The site on this circadian clock KaiB family protein from Longimicrobium sp. poses an awkward chemical problem. It is built mostly of small nonpolar side chains on loops and helices, with few polar side chains among them. A binder has to cover that surface while paying for any polar groups it takes out of water.

Target sequence: MHPHAPASPPDARPEVHLRLFVAGNAPNSLAALRSLRTLQEELEAGPVRVCVEVVDVAVDPAPALRDGVVVTPTLLRAEAPGVRVLGNLSDAAAVRNALKL

Starting minibinder, 93 residues: SEEEEEEEENINEELSYYAPEEKELQSFGTEFLKELKKKDSDPEELQKKVKKKMEKLIKKLKNKGLPDAADDLIAELKYLEALVKAKKKEQKQ

Co-folded model of the target and the binder:
């Protein structure tokens, strides 16, 4: 009868933090966002927990400057920004290979 | 700690080229970011450089009949100009 319920999440998989830089509603930025959704679904059953932050450089350019991002869209590993892939992310296998996922 | 960078470079190169104008933008942008980070950089000169370069690339894409790629570069121009505006604010203080 103690109502102290655990609040901790059950997922103990290693975390991978990704950052997707987009530029407003540009066509390849929109395509990259669609590709990202599909990628997240594919990775959900995999060995790692993937956390993605989306940054619109038209709204806030500072994170892109810090990560040395020139061309958008760019998807990178937040803790190792040299591990990155450019473009609309339409080739999921190539994206996973480039990000070592 | 041997050859880590070589592996990453190969992967990035294969996925980074969608059009010659994007490759040219990557080269220009790399030098632009280096210049922007310099303490004594001139934001007015940087603004002129980025506008001139990007409008040339955008025009090339439109002339090739690639309006989506041109729209991508128009968005890139806004990003690079926002960086110049941030530099101007920093220097006014």
């Amino acid at each position: 009868m103690h109502p102290h319920a655990p609040a901790s999440p059950p997922d103990a998989r290693p975390e991978v933090h990704l950052r997707l830089f987009v530029a407003g509603n540009a066509p390849n930025s929109l395509a990259a966002l669609r590709s990202l959704r599909t990628l997240q679904e594919e990775l959900e059953a995999g060995p790692v927990r993937v956390c993605v932050e989306v940054v619109d450089v038209a709204v806030d350019p500072a994170p892109a400057l810090r990560d040395g991002v020139v061309v958008t869209p760019t998807l990178l590993r937040a803790e190792a920004p040299g591990v990155r892939v450019l473009g609309n992310l339409s080739d999921a296998a190539a994206v996973r290979n480039a990000l070592k996922l | 700690s041997e050859e880590e960078e070589e592996e990453e470079e190969n992967i990035n190169e294969e996925l980074s080229y969608y059009a010659p104008e994007e490759k040219e933008l990557q080269s220009f942008g790399t030098e632009f970011l280096k210049e922007l980070k310099k303490k004594d950089s001139d934001p007015e000169e940087l603004q002129k450089k980025v506008k001139k370069k990007m409008e040339k690339l955008i025009k090339k894409l439109k002339n090739k009949g690639l309006p989506d790629a041109a729209d991508d570069l128009i968005a890139e121009l806004k990003y690079l100009e926002a960086l110049v505006k941030a530099k101007k604010k920093e220097q006014k203080q």

At the start, binder helix 2 lay against the target's Leu65, Gly68, Val70 and Val71, while helix 4 ran from target Pro27 and Asn28 past Thr72 to Pro61. All structures and binding effects described here, however plausible, were computed and not measured.

## Mutant 1: S16K, D72E, A75K

S16K, D72E and A75K together were predicted to be very harmful. Binder Asp72 had hydrogen-bonded to target Asn28, Ala75 had rested on target Ala23, and Ser16 had grazed target Leu86. Longer side chains may have crowded helix 4, but the mutant could not be placed reliably enough to tell.

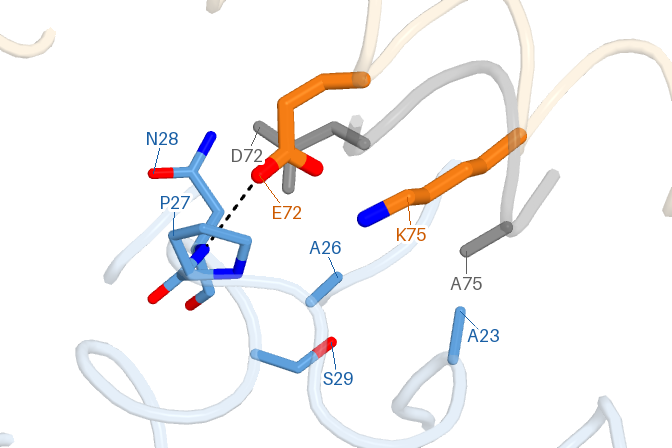
D72E and A75K near target Ala23 and Asn28, with old side chains gray, new ones orange and target residues blue. The close-ups each come from a single predicted structure, whose polar contacts are dashed; some don't hold up in repeat predictions, and the text doesn't count them.

## Mutant 2: L25Y, L83D

With L25Y and L83D, predicted binding was far weaker. Binder Leu25 had covered target Val71, and Leu83 had covered target Pro61 and Leu65. No dependable arrangement emerged. Burying a carboxylate on that nonpolar patch was probably costly, though the tyrosine may have contributed.

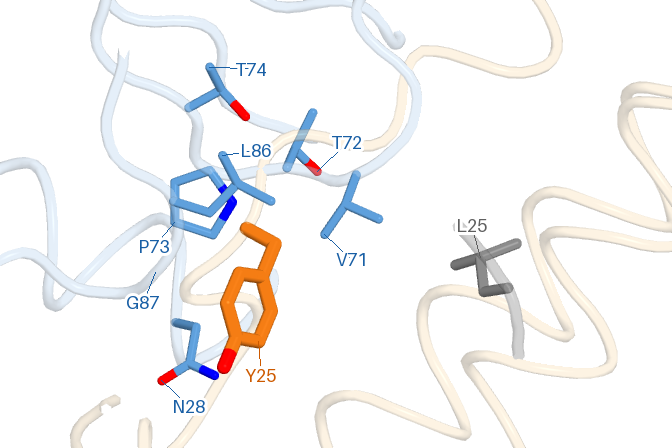
L25Y, with the mutant laid onto the earlier pose, near target Val71 and Leu86.

## Mutant 3: L36F, K37T, E76A

L36F, K37T and E76A brought a large predicted loss. The binder sat differently: its Phe36 still met target Leu65, but Thr37 no longer did. Ala76 gave up the glutamate's hydrogen bonds to the backbone and side chain of target Thr72, plausibly removing an anchor.

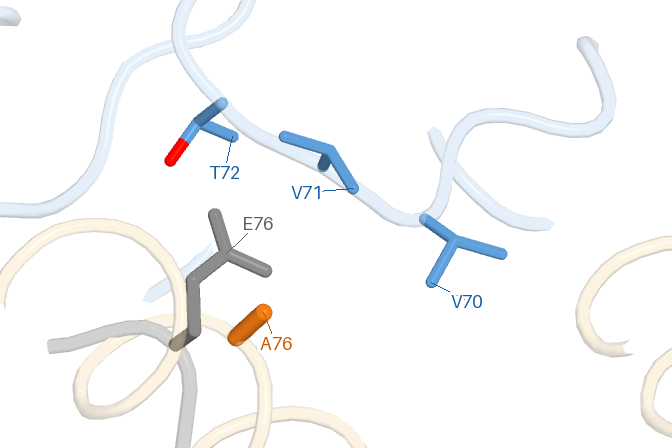
E76A beside target Val70, Val71 and Thr72.

## Mutant 4: Y18F, A75L, Y79L

The calculation strongly disfavored Y18F, A75L and Y79L, and found no convincing pose. Binder Tyr18 had been peripheral, but Tyr79 had touched target Val57, Pro61, Ala64 and Val70 and hydrogen-bonded to the Val69 backbone. Leucine lacks both that reach and the hydroxyl, and enlarging binder Ala75 may have added crowding.

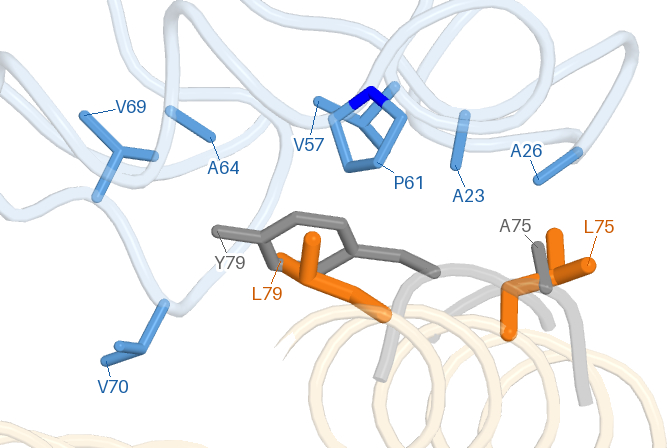
Y79L and A75L near target Ala23, Val57, Pro61 and Val69.

## Mutant 5: L25P, A82R

The mutant carrying L25P and A82R was predicted to bind much more weakly. Its placement was uncertain. Proline may have distorted helix 2 where Leu25 had met target Val71, and arginine may not have fitted where Ala82 had met target Pro61.

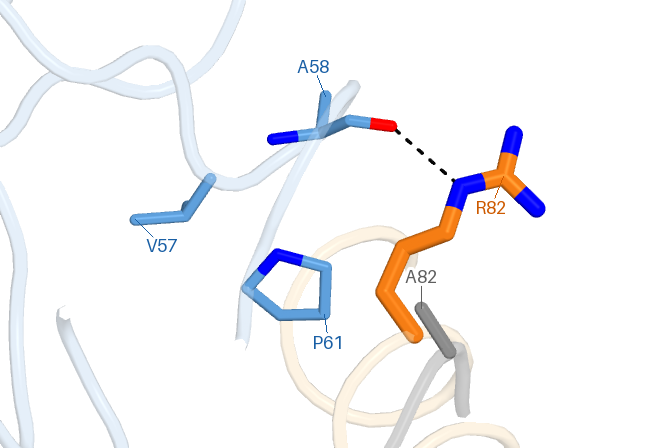
A82R beside target Val57, Ala58 and Pro61.

## Mutant 6: S1N, Q26Y, L33I

S1N, Q26Y and L33I were predicted to be helpful, and this mutant replaced the starting design as the reference. Binder Gln26 had touched only target Val71, whereas Tyr26 spread across Val70, Val71 and Leu86. That wider nonpolar cover is the likeliest cause, though it was not isolated. Binder Asn1 made no lasting contact, and Ile33 kept target Val70 but left Gly68. As the pose shifted, binder Asp72 reached target Pro27, Ala75 drew back from target Ala23, and Glu76 lost its bond to the target's Thr72 side chain.

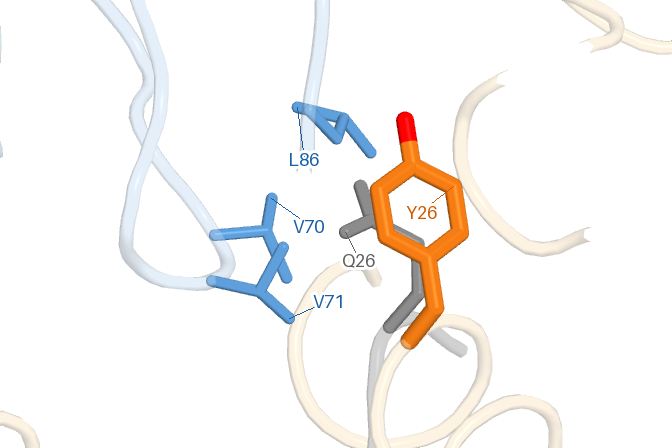
Q26Y beside target Val70, Val71 and Leu86.

## Mutant 7: E13M, A75L, L83F

Combining E13M, A75L and L83F gave a large predicted loss, with no trustworthy pose. Binder Glu13 and Ala75 had only brushed the target, while Leu83 had sat on its Pro61 and Leu65. Extra bulk on helix 4 may have held the surfaces apart despite being nonpolar.

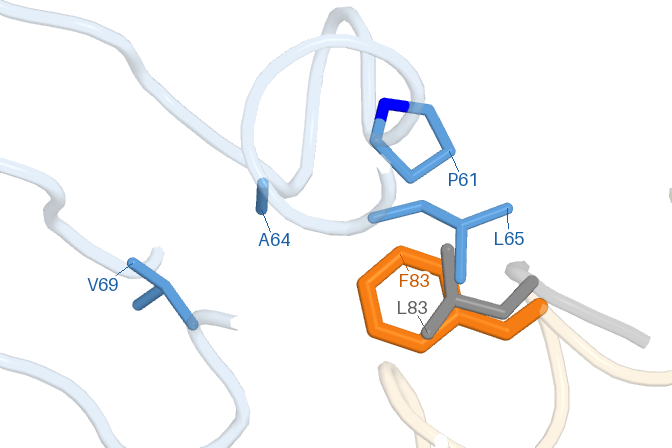
L83F near target Pro61 and Leu65.

## Mutant 8: E14V, L15I, L25P

Predicted binding was much weaker after E14V, L15I and L25P. None of the new residues held a contact, so binder position 15 lost target Leu86 and position 25 lost target Val71. Binder Tyr26 also left its whole patch in the shifted pose, suggesting that the neighboring proline disturbed helix 2.

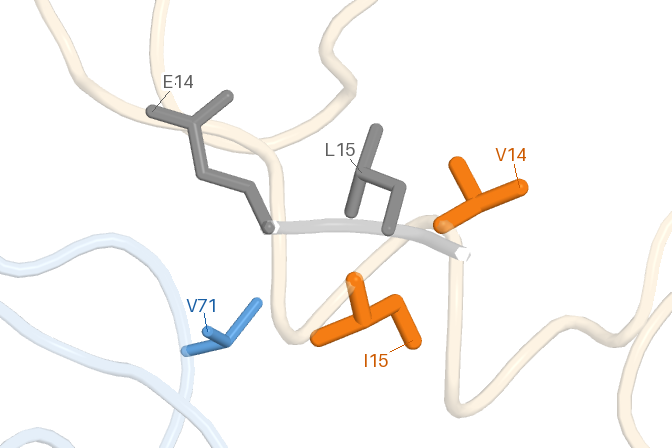
E14V and L15I, with the old binder laid onto the new pose and target Val71 drawn.

## Mutant 9: L15I, D68F, E76L

L15I, D68F and E76L were strongly disfavored by the calculation. They kept their respective contacts with target Leu86, Pro27 and Val71, but Leu76 could not hydrogen-bond to the target's Thr72 backbone. Leaving that group unpaired probably mattered, although binder Ile33 and Asp72 also lost some packing.

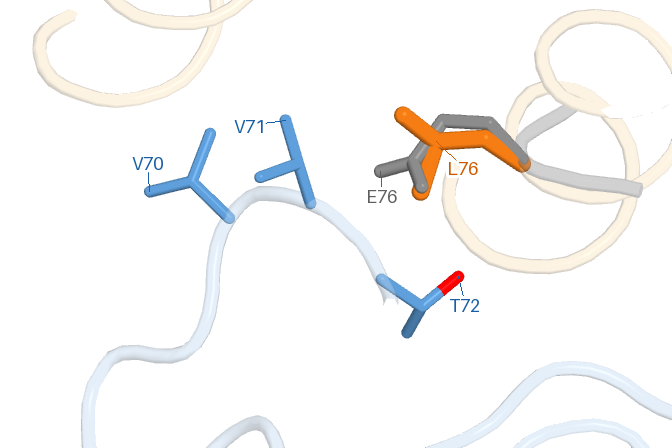
E76L beside target Val71 and Thr72.

## Mutant 10: Y26F, T30F

Y26F with T30F was predicted to be harmful. Binder Phe30 settled on target Val70, but Phe26 retained only target Val71, which binder Leu25 and Glu76 left as the pose shifted. The missing hydroxyl or competition from the new ring could explain this; a restored bond from Glu76 to target Thr72 did not make up for it.

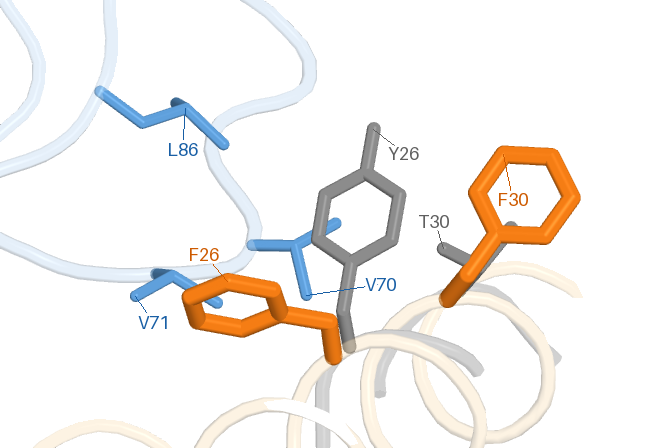
Y26F and T30F near target Val70, Val71 and Leu86.

## Mutant 11: D72N, E76D, K78R

With D72N, E76D and K78R, the mutant was predicted to bind more tightly and became the reference. Binder Asp76 hydrogen-bonded to both backbone and side chain of target Thr72, where glutamate had held only the backbone, so the shorter acid seemed the better fit. Asn72 kept just the backbone bond to target Asn28, and Arg78 stayed clear of the target. Binder Tyr79 also gained contact with target Val69 and a bond to the Leu65 backbone.

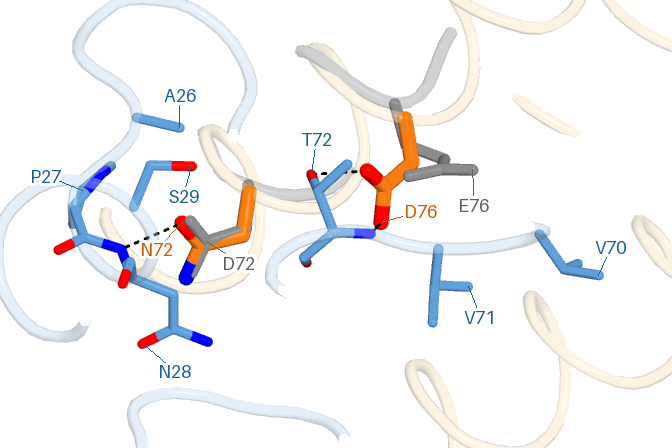
D72N and E76D near target Asn28 and Thr72.

## Mutant 12: L15A, S16A, L83A

L15A, S16A and L83A led to a predicted loss. Binder positions 15 and 16 had no stable contact before or after, while Ala83 kept target Leu65 but fell short of Pro61. Uncovering that proline is a reasonable explanation, although the shifted pose rearranged other contacts too.

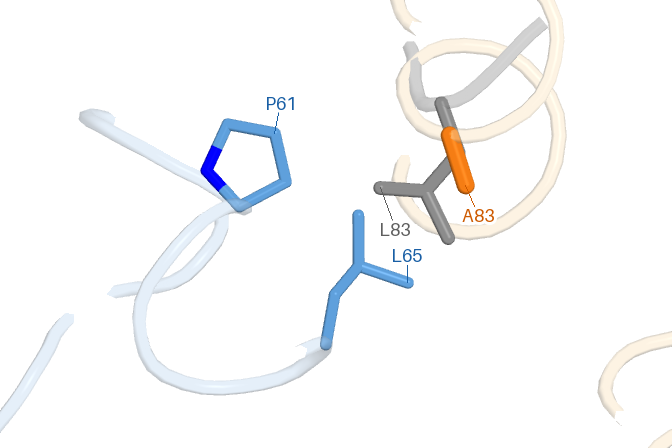
L83A beside target Pro61 and Leu65.

## Mutant 13: L15I, E22D, D76P

L15I, E22D and D76P were predicted to be very harmful, and the binder found no reliable position. Its Leu15 and Glu22 had made little or no contact. Proline is the main suspect, since it cannot replace the bonds from Asp76 to target Thr72 and tends to break helices.

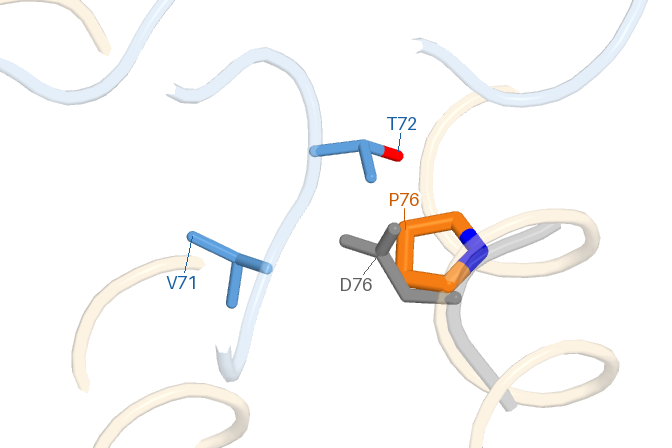
D76P beside target Val71 and Thr72.

## Mutant 14: L80Y, A86L

Predicted binding was stronger with L80Y and A86L, and both were carried into the reference. Neither position had made a steady contact before. Now binder Tyr80 hydrogen-bonded to the target's Val70 backbone and binder Leu86 covered target Ala62, so either or both may have helped by extending the interface. The pose shifted, bringing binder Leu36 onto target Leu65, while Ile33 left target Val70 and Tyr79 lost its bond to target Leu65.

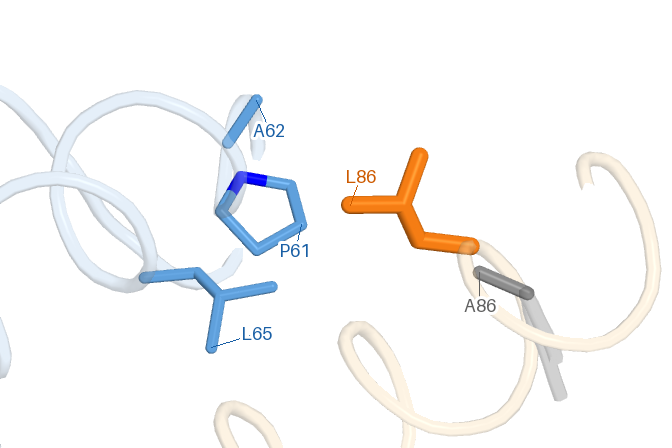
A86L near target Pro61, Ala62 and Leu65.

## Mutant 15: N10Q, Y79D, L83V

The calculation disfavored N10Q, Y79D and L83V. Binder Asp79 lost most of the ring's packing and lay near target Asp56, where like charges probably repelled. Val83 only skimmed target Pro61 and Leu65. New hydrogen bonds to the target backbone at Ala58, Arg66 and Arg84 in the shifted pose did not compensate.

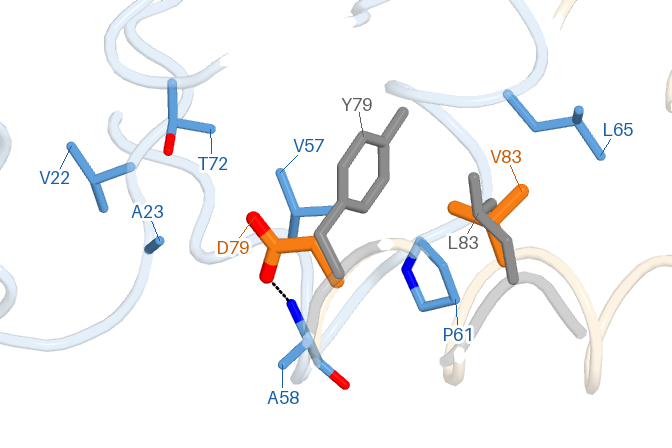
Y79D and L83V near target Val57, Ala58, Pro61 and Leu65.

## Mutant 16: D68V, N72F, D76L

After D68V, N72F and D76L, the binder was predicted to bind more weakly. Its Val68 left target Pro27. Phe72 and Leu76 still lay against the target, but the hydrogen bonds to its Asn28 and Thr72 were gone, suggesting that nonpolar contact was a poor substitute here.

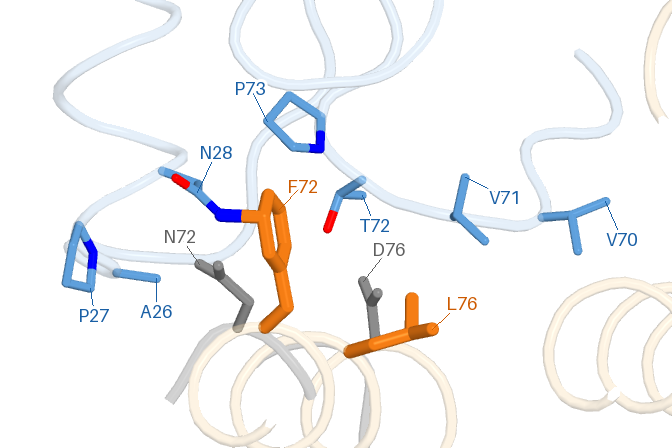
N72F and D76L near target Asn28, Thr72 and Pro73.

## Mutant 17: E3N, I11P, N72D

E3N, I11P and N72D were predicted to be harmless but brought no gain, so the reference stayed. Binder positions 3 and 11 lay off the interface. Asp72 kept the bond to the target's Asn28 backbone, adding one to its side chain and contact with Pro27. Acid and amide therefore appeared about equally suitable.

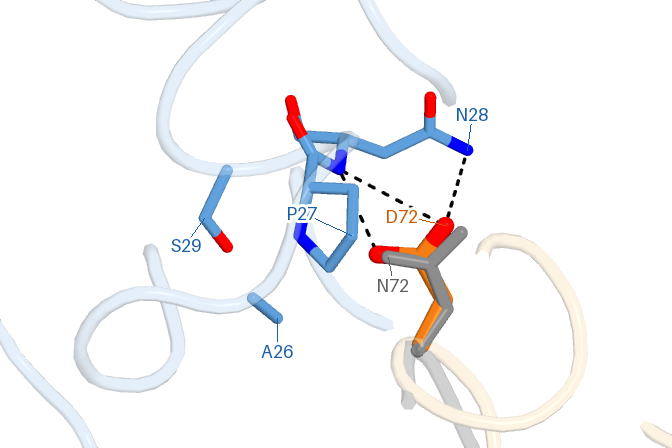
N72D beside target Pro27 and Asn28.

## Mutant 18: D71P, A75Y, Y80I

D71P, A75Y and Y80I produced a large predicted loss. Binder position 71 left target Pro27, Tyr75 found no partner, and Ile80 could not bond to the target's Val70 backbone. Binder Leu25, Leu36 and Asp68 also lost contacts as the pose shifted, perhaps because proline or the added bulk displaced helix 4.

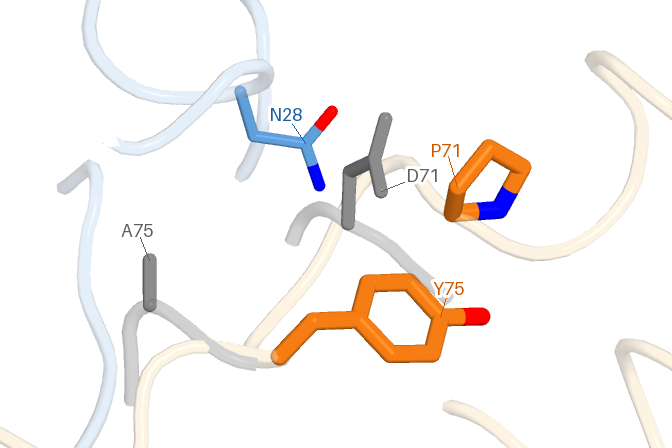
A75Y and D71P, with the old binder laid onto the new pose and target Asn28 drawn.

## What the target wants

The best design was mutant 14, predicted to bind far more tightly than the start. It carried S1N, Q26Y, L33I, D72N, E76D, K78R, L80Y and A86L.

Final sequence: NEEEEEEEENINEELSYYAPEEKELYSFGTEFIKELKKKDSDPEELQKKVKKKMEKLIKKLKNKGLPDAADNLIADLRYYEALVKLKKKEQKQ

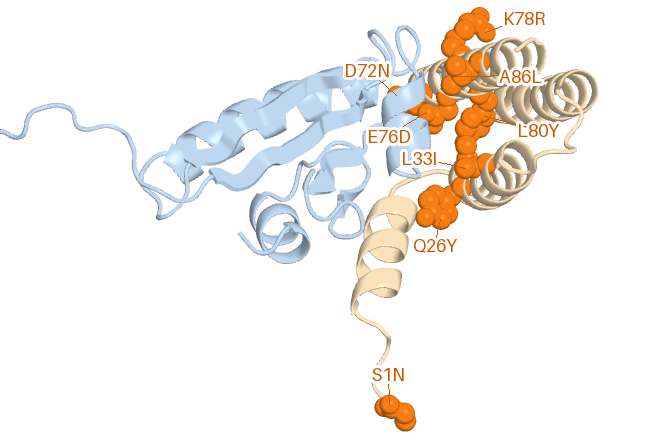
The final complex, with the target pale blue, the binder pale orange and side chains that differ from the start as orange spheres.

The predictions favored nonpolar cover anchored by hydrogen bonds to the target's backbone, though grouped edits make each preference an inference. On binder helix 2, that meant Leu25 and Tyr26 over the patch around target Val71, with Ile33, Leu36 and Lys37 around target Leu65. On helix 4, it meant Asn or Asp at 72 for target Asn28 and a short acid at 76 for target Thr72, with Asp68 and Asp71 against target Pro27. Further along, tyrosines at 79 and 80 bonded to the target backbone at Val69 and Val70, and leucines at 83 and 86 covered target Pro61, Leu65 and Ala62.

The calculation disfavored mutants with proline in either contacting helix, large residues in place of binder Ala75 or Ala82, a nonpolar residue at 76, or replacements for Tyr79 or Leu83, whether acidic or nonpolar.